# Antibody variants against ribosomal protein uL13c

The target is large ribosomal subunit protein uL13c from Pyropia yezoensis.

Target sequence: MNKTQSPSLNTNSHWYVIDAKNQTLGRISTHISNILRGKNKPSYTPYLDTGDYVIVINSAHVSVSGNKTNQKLYRRHSGQPGGLKVETFDQLQTRLPNRIIEKSVKGMLPKGPLGRKLFTKLKVYSGPIHPHVAQKPQEYIV

Starting antibody Fv, numbered sequentially along each chain: VH: QVQLQESGPGLVKPSQTLSLTCSFSGFSFTLKLQKLGWIRQPSGKGLEWLAHINVYDDKDYNPSLKSRLTISKDTSKNQVSLKITSVTAADTAVYFCAHATRLEPGINYWGQGTLVTVSS VL: DIQMTQSTSSLSASVGDRVTITCRASQSISGGLNWYQQKPGKAVKLLIYYTNNLQSGVPSRFSGSGSGTDYTLTISSLQQEDFATYFCQQAGTDVWTFGQGTKLEIK

The predicted pose of the binder on its target:
Amino acid sequence: MNKTQSPSLNTNSHWYVIDAKNQTLGRISTHISNILRGKNKPSYTPYLDTGDYVIVINSAHVSVSGNKTNQKLYRRHSGQPGGLKVETFDQLQTRLPNRIIEKSVKGMLPKGPLGRKLFTKLKVYSGPIHPHVAQKPQEYIV
Amino acid sequence: QVQLQESGPGLVKPSQTLSLTCSFSGFSFTLKLQKLGWIRQPSGKGLEWLAHINVYDDKDYNPSLKSRLTISKDTSKNQVSLKITSVTAADTAVYFCAHATRLEPGINYWGQGTLVTVSS
Amino acid sequence: DIQMTQSTSSLSASVGDRVTITCRASQSISGGLNWYQQKPGKAVKLLIYYTNNLQSGVPSRFSGSGSGTDYTLTISSLQQEDFATYFCQQAGTDVWTFGQGTKLEIK
Repeated sequence: MNKTQSPSLNTNSHWYVIDAKNQTLGRISTHISNILRGKNKPSYTPYLDTGDYVIVINSAHVSVSGNKTNQKLYRRHSGQPGGLKVETFDQLQTRLPNRIIEKSVKGMLPKGPLGRKLFTKLKVYSGPIHPHVAQKPQEYIV
Repeated sequence: QVQLQESGPGLVKPSQTLSLTCSFSGFSFTLKLQKLGWIRQPSGKGLEWLAHINVYDDKDYNPSLKSRLTISKDTSKNQVSLKITSVTAADTAVYFCAHATRLEPGINYWGQGTLVTVSS
Repeated sequence: DIQMTQSTSSLSASVGDRVTITCRASQSISGGLNWYQQKPGKAVKLLIYYTNNLQSGVPSRFSGSGSGTDYTLTISSLQQEDFATYFCQQAGTDVWTFGQGTKLEIK
């Protein structure tokens, strides 16, 4: 049975803009996941969606510690014979810059339906602009 | 009500330095995501971005003109300034001050513009 | 650096016509494209932001579309007041790069 009062109790959802430029991946991802989960709010409840929306801009410019730029590996399958692909952080950031932040945040969210719902509240953009101005987002400083 | 007011010399001789000042009011310039900048338009031609700056002194310049441009701010006076060195007739244009933020759509405030003519 | 090209510098059309203005980026800008209108003696006005979002106060006859490198501004039924020059502007990077402009002349 749906807990029918939980969505109405989340009536003050806010939207935040976080600039990923020159931010380390781990640090920014922790802030993002806390906002999405609502852990920064007194109404926080681990089973409920009490969180806010996060817009990330400049995802193409997020960084990792110096020794991880060539050492952190990302793996994927192409679906063809011999299809395991391995990329460094630098290679993936060039190919699909949004994927780096998306993977990191997804790993910090609860597994299951709640975590999937929270993930839909994350909006990642490789460049400096986004389409969500009607939501009147606030600047969030990491 | 946001206002951007450009001031400049009107006439500049070739090889000299062009100095422009934009005085702004009606908003606080306190957010990293806000930018103030300069765009020019030669008579009958298109718009050319020159530079912008945020409150943290993060600066970006048009790469084709970067060696000649210096943007600066004075937040105590609510001013942003641009210098263009070694001017030629190609620098004759109307110069606009402009404001953008990643919290609002596009380049959302423009000044009226000030004409600068480079002539002997 | 990203260059923006508006291949048509001038268009003529009649009131009531559907008009399309194109803009091409030298590399993908992932939808980070704005459209502006400039009339003689008037301030520059934002029309469309992030490809297809209509700015408040702009008539619904204006619309935008596109992806990757190719973008369009459409006026579905041209009005007399739409005589102006139209600029695209990439905002997929921290620099503000404009197209050359398309002057729309109304017959």

All structures and outcomes here are computed rather than measured, and real binding may differ.

## CDR-H3 and the VL loops

What is your call on P to D at VH position 105, where proline rests against target V133: keep, cut or indifferent? Cut; predicted binding is far worse. No reliable complex emerges, possibly because a charged carboxylate is costly to bury beside valine.

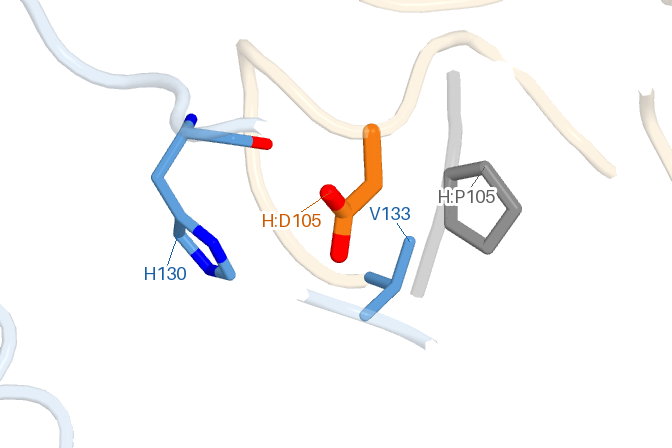
VH P to D at position 105, with the old side chain gray, the new one orange, and target H130 and V133 blue. These views use one predicted model apiece and draw its polar contacts as dashes; some don't hold up in repeat predictions, and the text doesn't count them.

VL D94 forms a salt bridge with target K21. Does the binder attach better after D to N at position 94? No, it is predicted to attach much less well, with no dependable placement. Asparagine keeps roughly the same shape, which suggests that the negative charge matters.

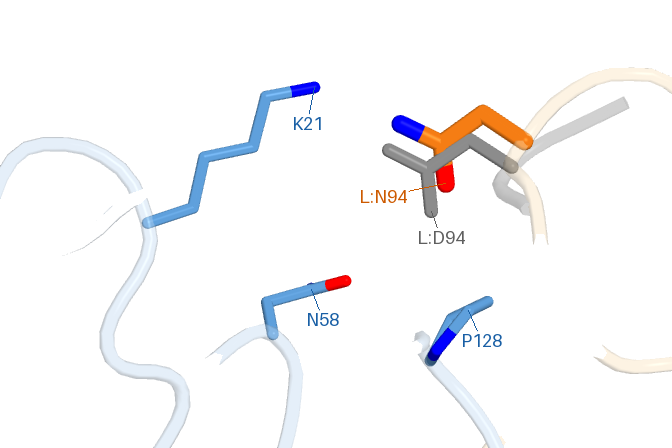
VL D to N at position 94, with target K21, N58 and P128.

VL G92 grazes target G127 and P128, and VL T93 grazes that same proline. With G to F at position 92 and T to F at position 93, does the design bind less well than the start? Yes, predicted binding falls sharply. The new contacts are uncertain, but two aromatic rings may crowd the target loop.

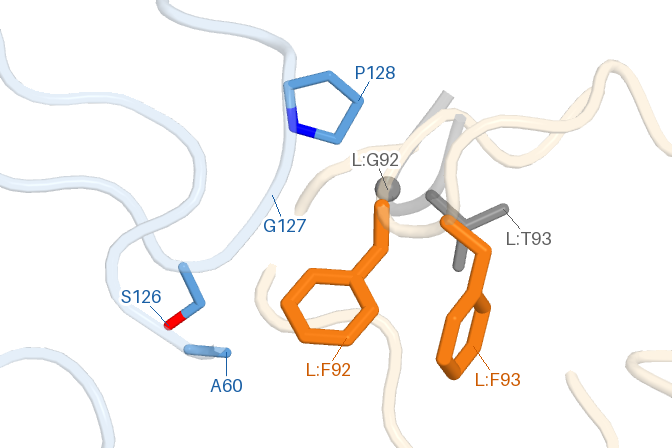
VL G to F at position 92 and T to F at position 93, with target S126, G127 and P128.

VL N34 lightly touches target I129. Which word describes the effect of N to P at position 34? Decline, and a large one in predicted binding. The binder finds no clear position; proline removes a backbone hydrogen-bond donor and may distort the end of CDR-L1.

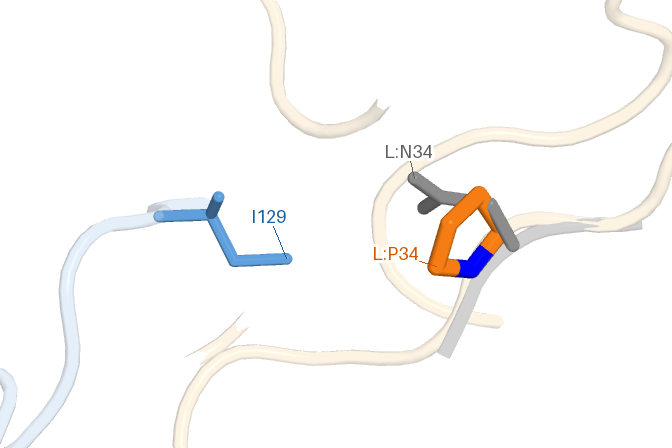
VL N to P at position 34, with target I129.

VL A91 packs against target I129. True or false: A to T at position 91 would favor binding? False; it is expected to disfavor binding strongly. No trustworthy arrangement results, perhaps because a branched, polar side chain fits poorly against isoleucine.

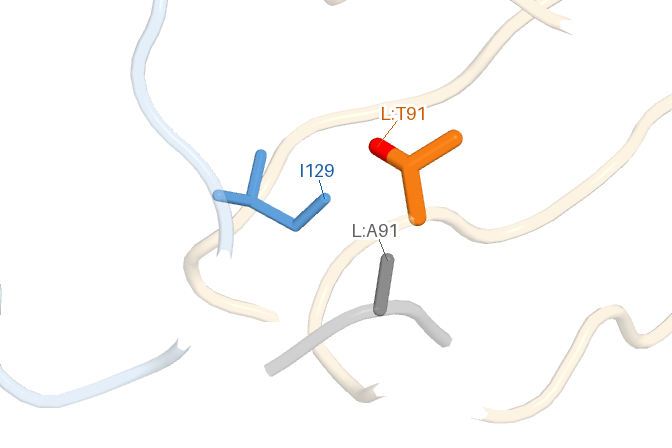
VL A to T at position 91, with target I129.

VL W96 has no stable contact with the target. Does W to Y at position 96 reduce affinity? No, it raises predicted affinity, giving the best design so far, and the edit carries forward. Tyrosine makes no stable contact either, so the contacts do not explain the gain.

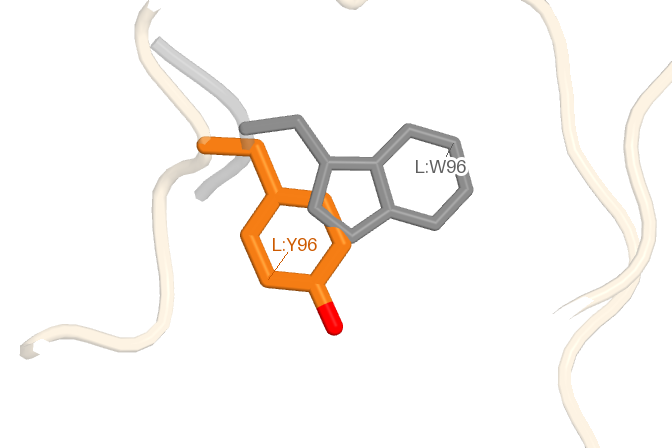
VL W to Y at position 96, with no target residue near enough to show.

## Around target I129 and V133

VL Y49 lies against target P131 and V133, while VL Y50 covers target Y125, I129, H130 and P131. Would you keep or cut Y to R at position 49 with Y to I at position 50? Cut; predicted binding worsens.

VL R49 only brushes target V133, and VL I50 packs against target I129 and V133. VH K32 and L33 gain contact with target D19, but VH P105 and VL A91 lose their packing. The broad tyrosine rings probably cover this largely nonpolar patch better, though neither edit is tested alone.

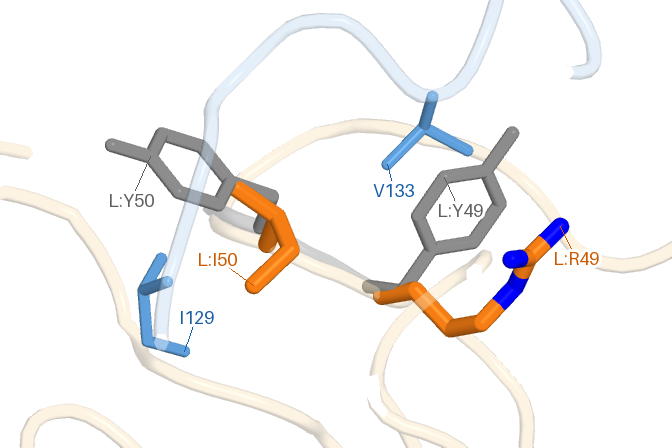
VL Y to R at position 49 and Y to I at position 50, with target I129 and V133.

VH P105 meets target V133, and VL N34 grazes target I129. Does the binder attach better after P to G at VH position 105 and N to M at VL position 34? Yes, it is predicted to attach better, and both edits join the best design so far.

Neither new residue holds a steady contact, but the binder shifts. VH K32 leaves target I141, packs against target D19 and hydrogen-bonds to the backbone of target D19 and K21. VH R102 loses its contacts with target I57 and H130. A more flexible loop or altered internal packing may help, but the credit cannot be divided.

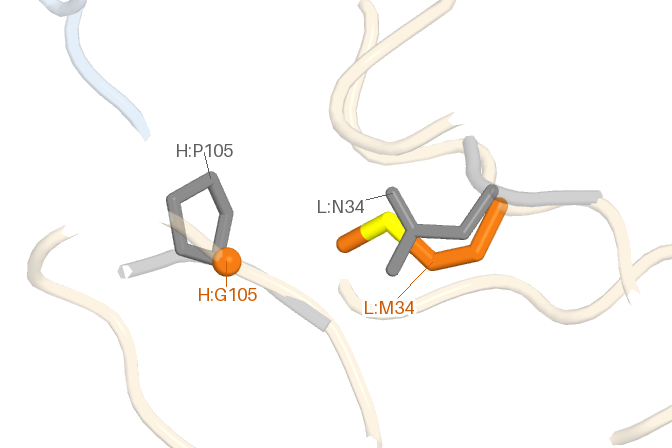
VH P to G at position 105 and VL N to M at position 34, with no target residue near enough to show.

## CDR-H1 and VH position 102

VH K32 now touches target D19 and K21, and its backbone hydrogen-bonds to target E139. With K to S at position 32, does the design bind less well than the best design so far? Yes, far less well in the prediction, with no settled placement. Serine is probably too short to reach the target backbone as lysine does.

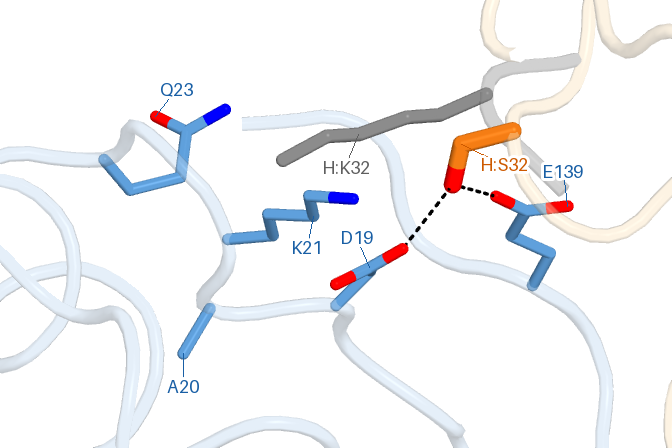
VH K to S at position 32, with target D19, K21 and E139.

VH K32 holds those same contacts, and VH R102 leans on target P128. Which word sums up K to Y at position 32 with R to M at position 102? Decline; predicted binding drops steeply. The new contacts are unresolved. Both edits remove positively charged hydrogen-bond donors, and either loss could be responsible.

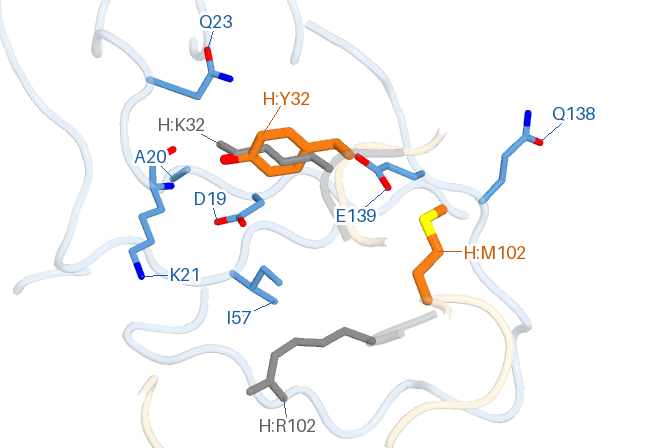
VH K to Y at position 32 and R to M at position 102, with target D19, K21, I57 and E139.

VH L33 packs against target V17, D19 and E139, with its backbone hydrogen-bonded to that glutamate; VH R102 meets target P128. True or false: L to N at position 33 with R to L at position 102 would favor binding? False; the pair is expected to disfavor it strongly. No reliable complex forms. Asparagine may suit the target valine poorly, or leucine may lack arginine's reach and polarity.

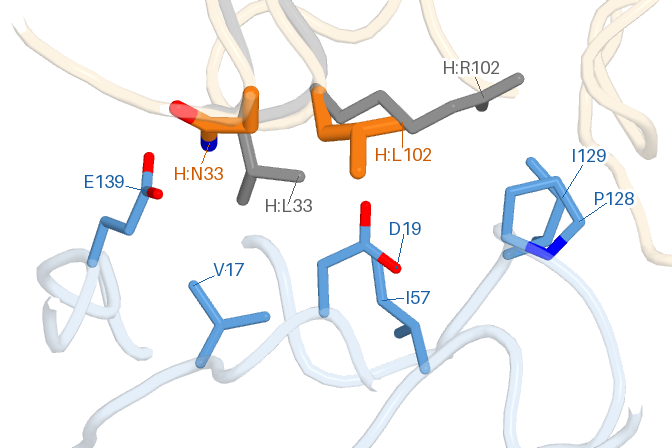
VH L to N at position 33 and R to L at position 102, with target V17, D19, P128 and E139.

VH L33 still meets target V17, D19 and E139, while VH K35 has no lasting target contact. Does L to A at position 33 with K to Y at position 35 reduce affinity? No, predicted affinity rises, and both edits carry forward.

VH A33 keeps the packing and backbone hydrogen bond with target E139, while VH Y35 makes no lasting contact. The binder shifts again: VH K32 trades target D19 and K21 for I141, and VH R102 regains target I57 and H130. Alanine may allow a closer fit, or tyrosine may support the loops from within.

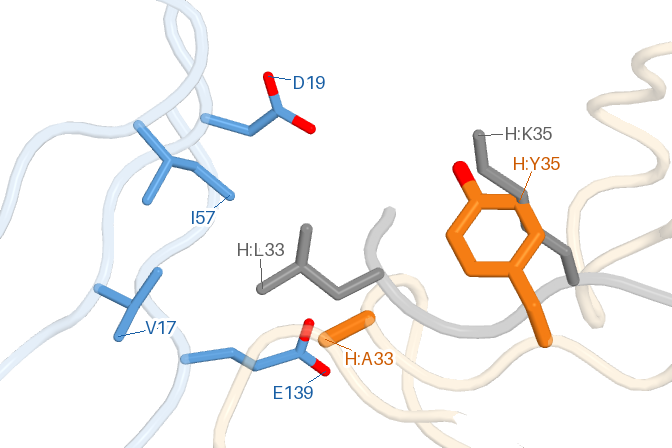
VH L to A at position 33 and K to Y at position 35, with target V17, D19, I57 and E139.

## CDR-L2 and the VH loops

VL N52 does not consistently touch the target. What is your call on N to S at position 52: keep, cut or indifferent? Indifferent; predicted binding is about flat, and asparagine stays. Serine also lacks consistent contact, which likely explains why little changes.

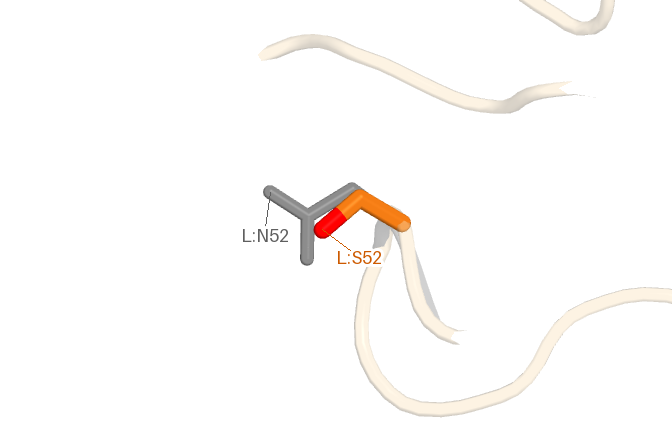
VL N to S at position 52, with no target residue near enough to show.

VH A33 holds target E139, and VL Y49 covers target P131 and V133. Does the binder attach better after A to M at VH position 33 and Y to L at VL position 49? No, it is expected to attach far less well. Its placement is uncertain; methionine may crowd the shifted interface, or leucine may cover less than the ring does.

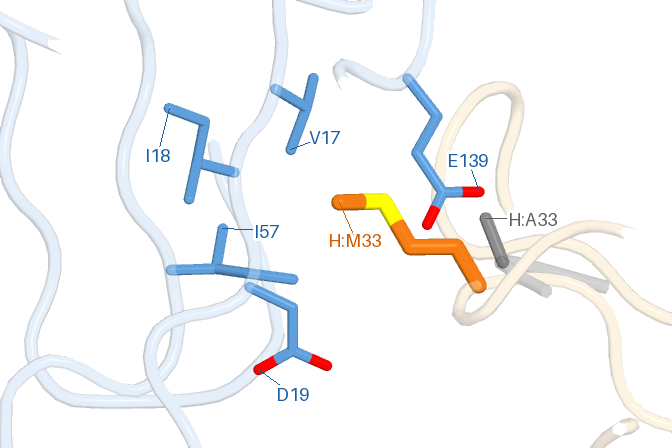
VH A to M at position 33, with target V17, D19 and E139.

VH L31 touches target E139, while VH R102 contacts target I57, P128 and H130. With L to V at position 31 and R to S at position 102, does the design bind less well? Yes, predicted binding is far weaker, with no convincing arrangement. Both side chains shorten, so lost packing at either site is plausible.

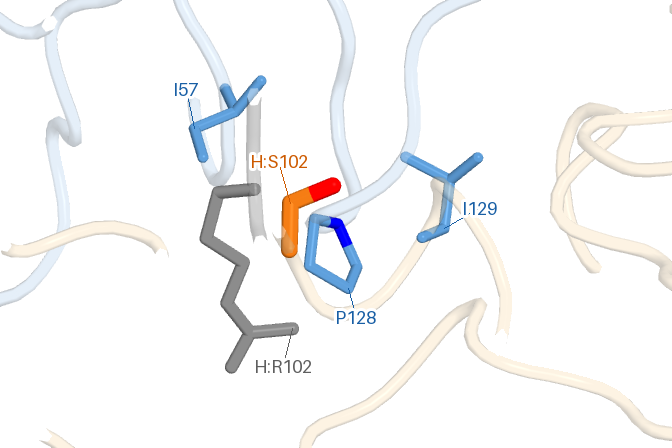
VH R to S at position 102, with target I57, P128 and I129.

VH L103 nestles against target V17, Q138 and E139, and VL N53 skims target P131. Which word describes L to Y at VH position 103 with N to W at VL position 53? Decline; predicted binding is far worse.

The binder moves. VH Y103 packs against target V17, I57 and E139 and hydrogen-bonds with target H130 and E139, while VL W53 reaches target Q5, P7, P131 and H132. However, VH L31 and K32 let go of target E139, and the lysine also loses target I141. The larger rings appear to gain contacts at the cost of dislodging CDR-H1.

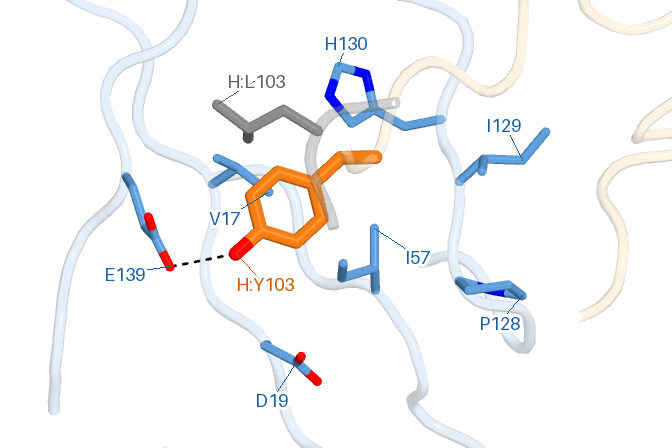
VH L to Y at position 103, with target V17, I57, H130 and E139.

VH L103 remains against target V17, Q138 and E139. True or false: L to N at position 103 alone would favor binding? False; predicted binding suffers greatly, and no dependable placement emerges. Asparagine is similar in size but polar, suggesting that this site needs nonpolar packing.

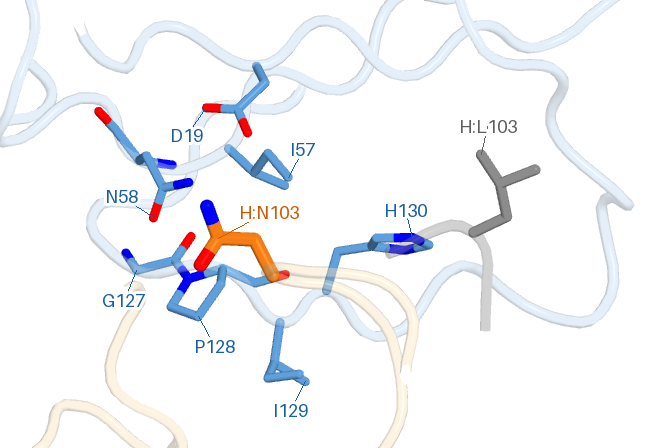
VH L to N at position 103, with target D19, I57, P128 and H130.

## The whole interface

The best design overall carries VH A33, Y35 and G105 with VL M34 and Y96, and is predicted to bind far better than the start.

Final sequence: VH: QVQLQESGPGLVKPSQTLSLTCSFSGFSFTLKAQYLGWIRQPSGKGLEWLAHINVYDDKDYNPSLKSRLTISKDTSKNQVSLKITSVTAADTAVYFCAHATRLEGGINYWGQGTLVTVSS VL: DIQMTQSTSSLSASVGDRVTITCRASQSISGGLMWYQQKPGKAVKLLIYYTNNLQSGVPSRFSGSGSGTDYTLTISSLQQEDFATYFCQQAGTDVYTFGQGTKLEIK

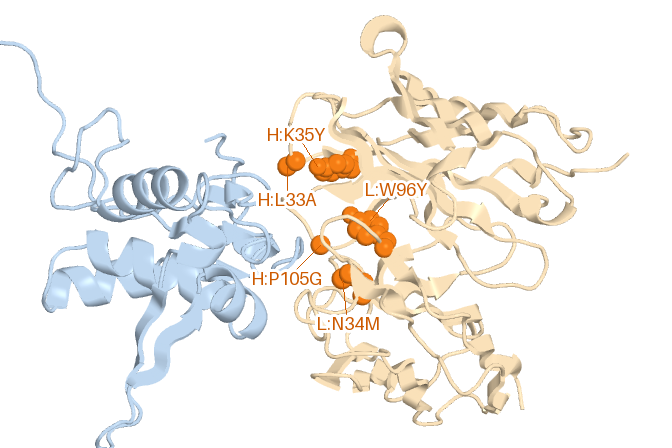
The final complex, with the target pale blue, the binder pale orange and side chains that differ from the start as orange spheres.

On VH, the predictions favor L31 against target E139, with backbone hydrogen bonds to that glutamate from positions 32 and 33. They prefer a long lysine at VH 32, a nonpolar leucine at VH 103 beside target V17, and a small alanine at VH 33 when paired with VH Y35. Arginine at VH 102, against target I57 and P128, looks worth keeping, though it is never edited alone.

On VL, they favor aromatic rings at 49 and 50 over the target stretch from I129 to V133, a small alanine at 91, and a negative charge at 94 facing target K21. In the final complex, VH D60 also pairs with that lysine, VH E104 packs against target V133, and VL M34 meets target I129. VL Y96 helps without steady contact.

The predictions argue against aspartate at VH 105, proline at VL 34, asparagine at VH 103 or VL 94, and paired bulky rings at VL 92 and 93 or at VH 103 and VL 53.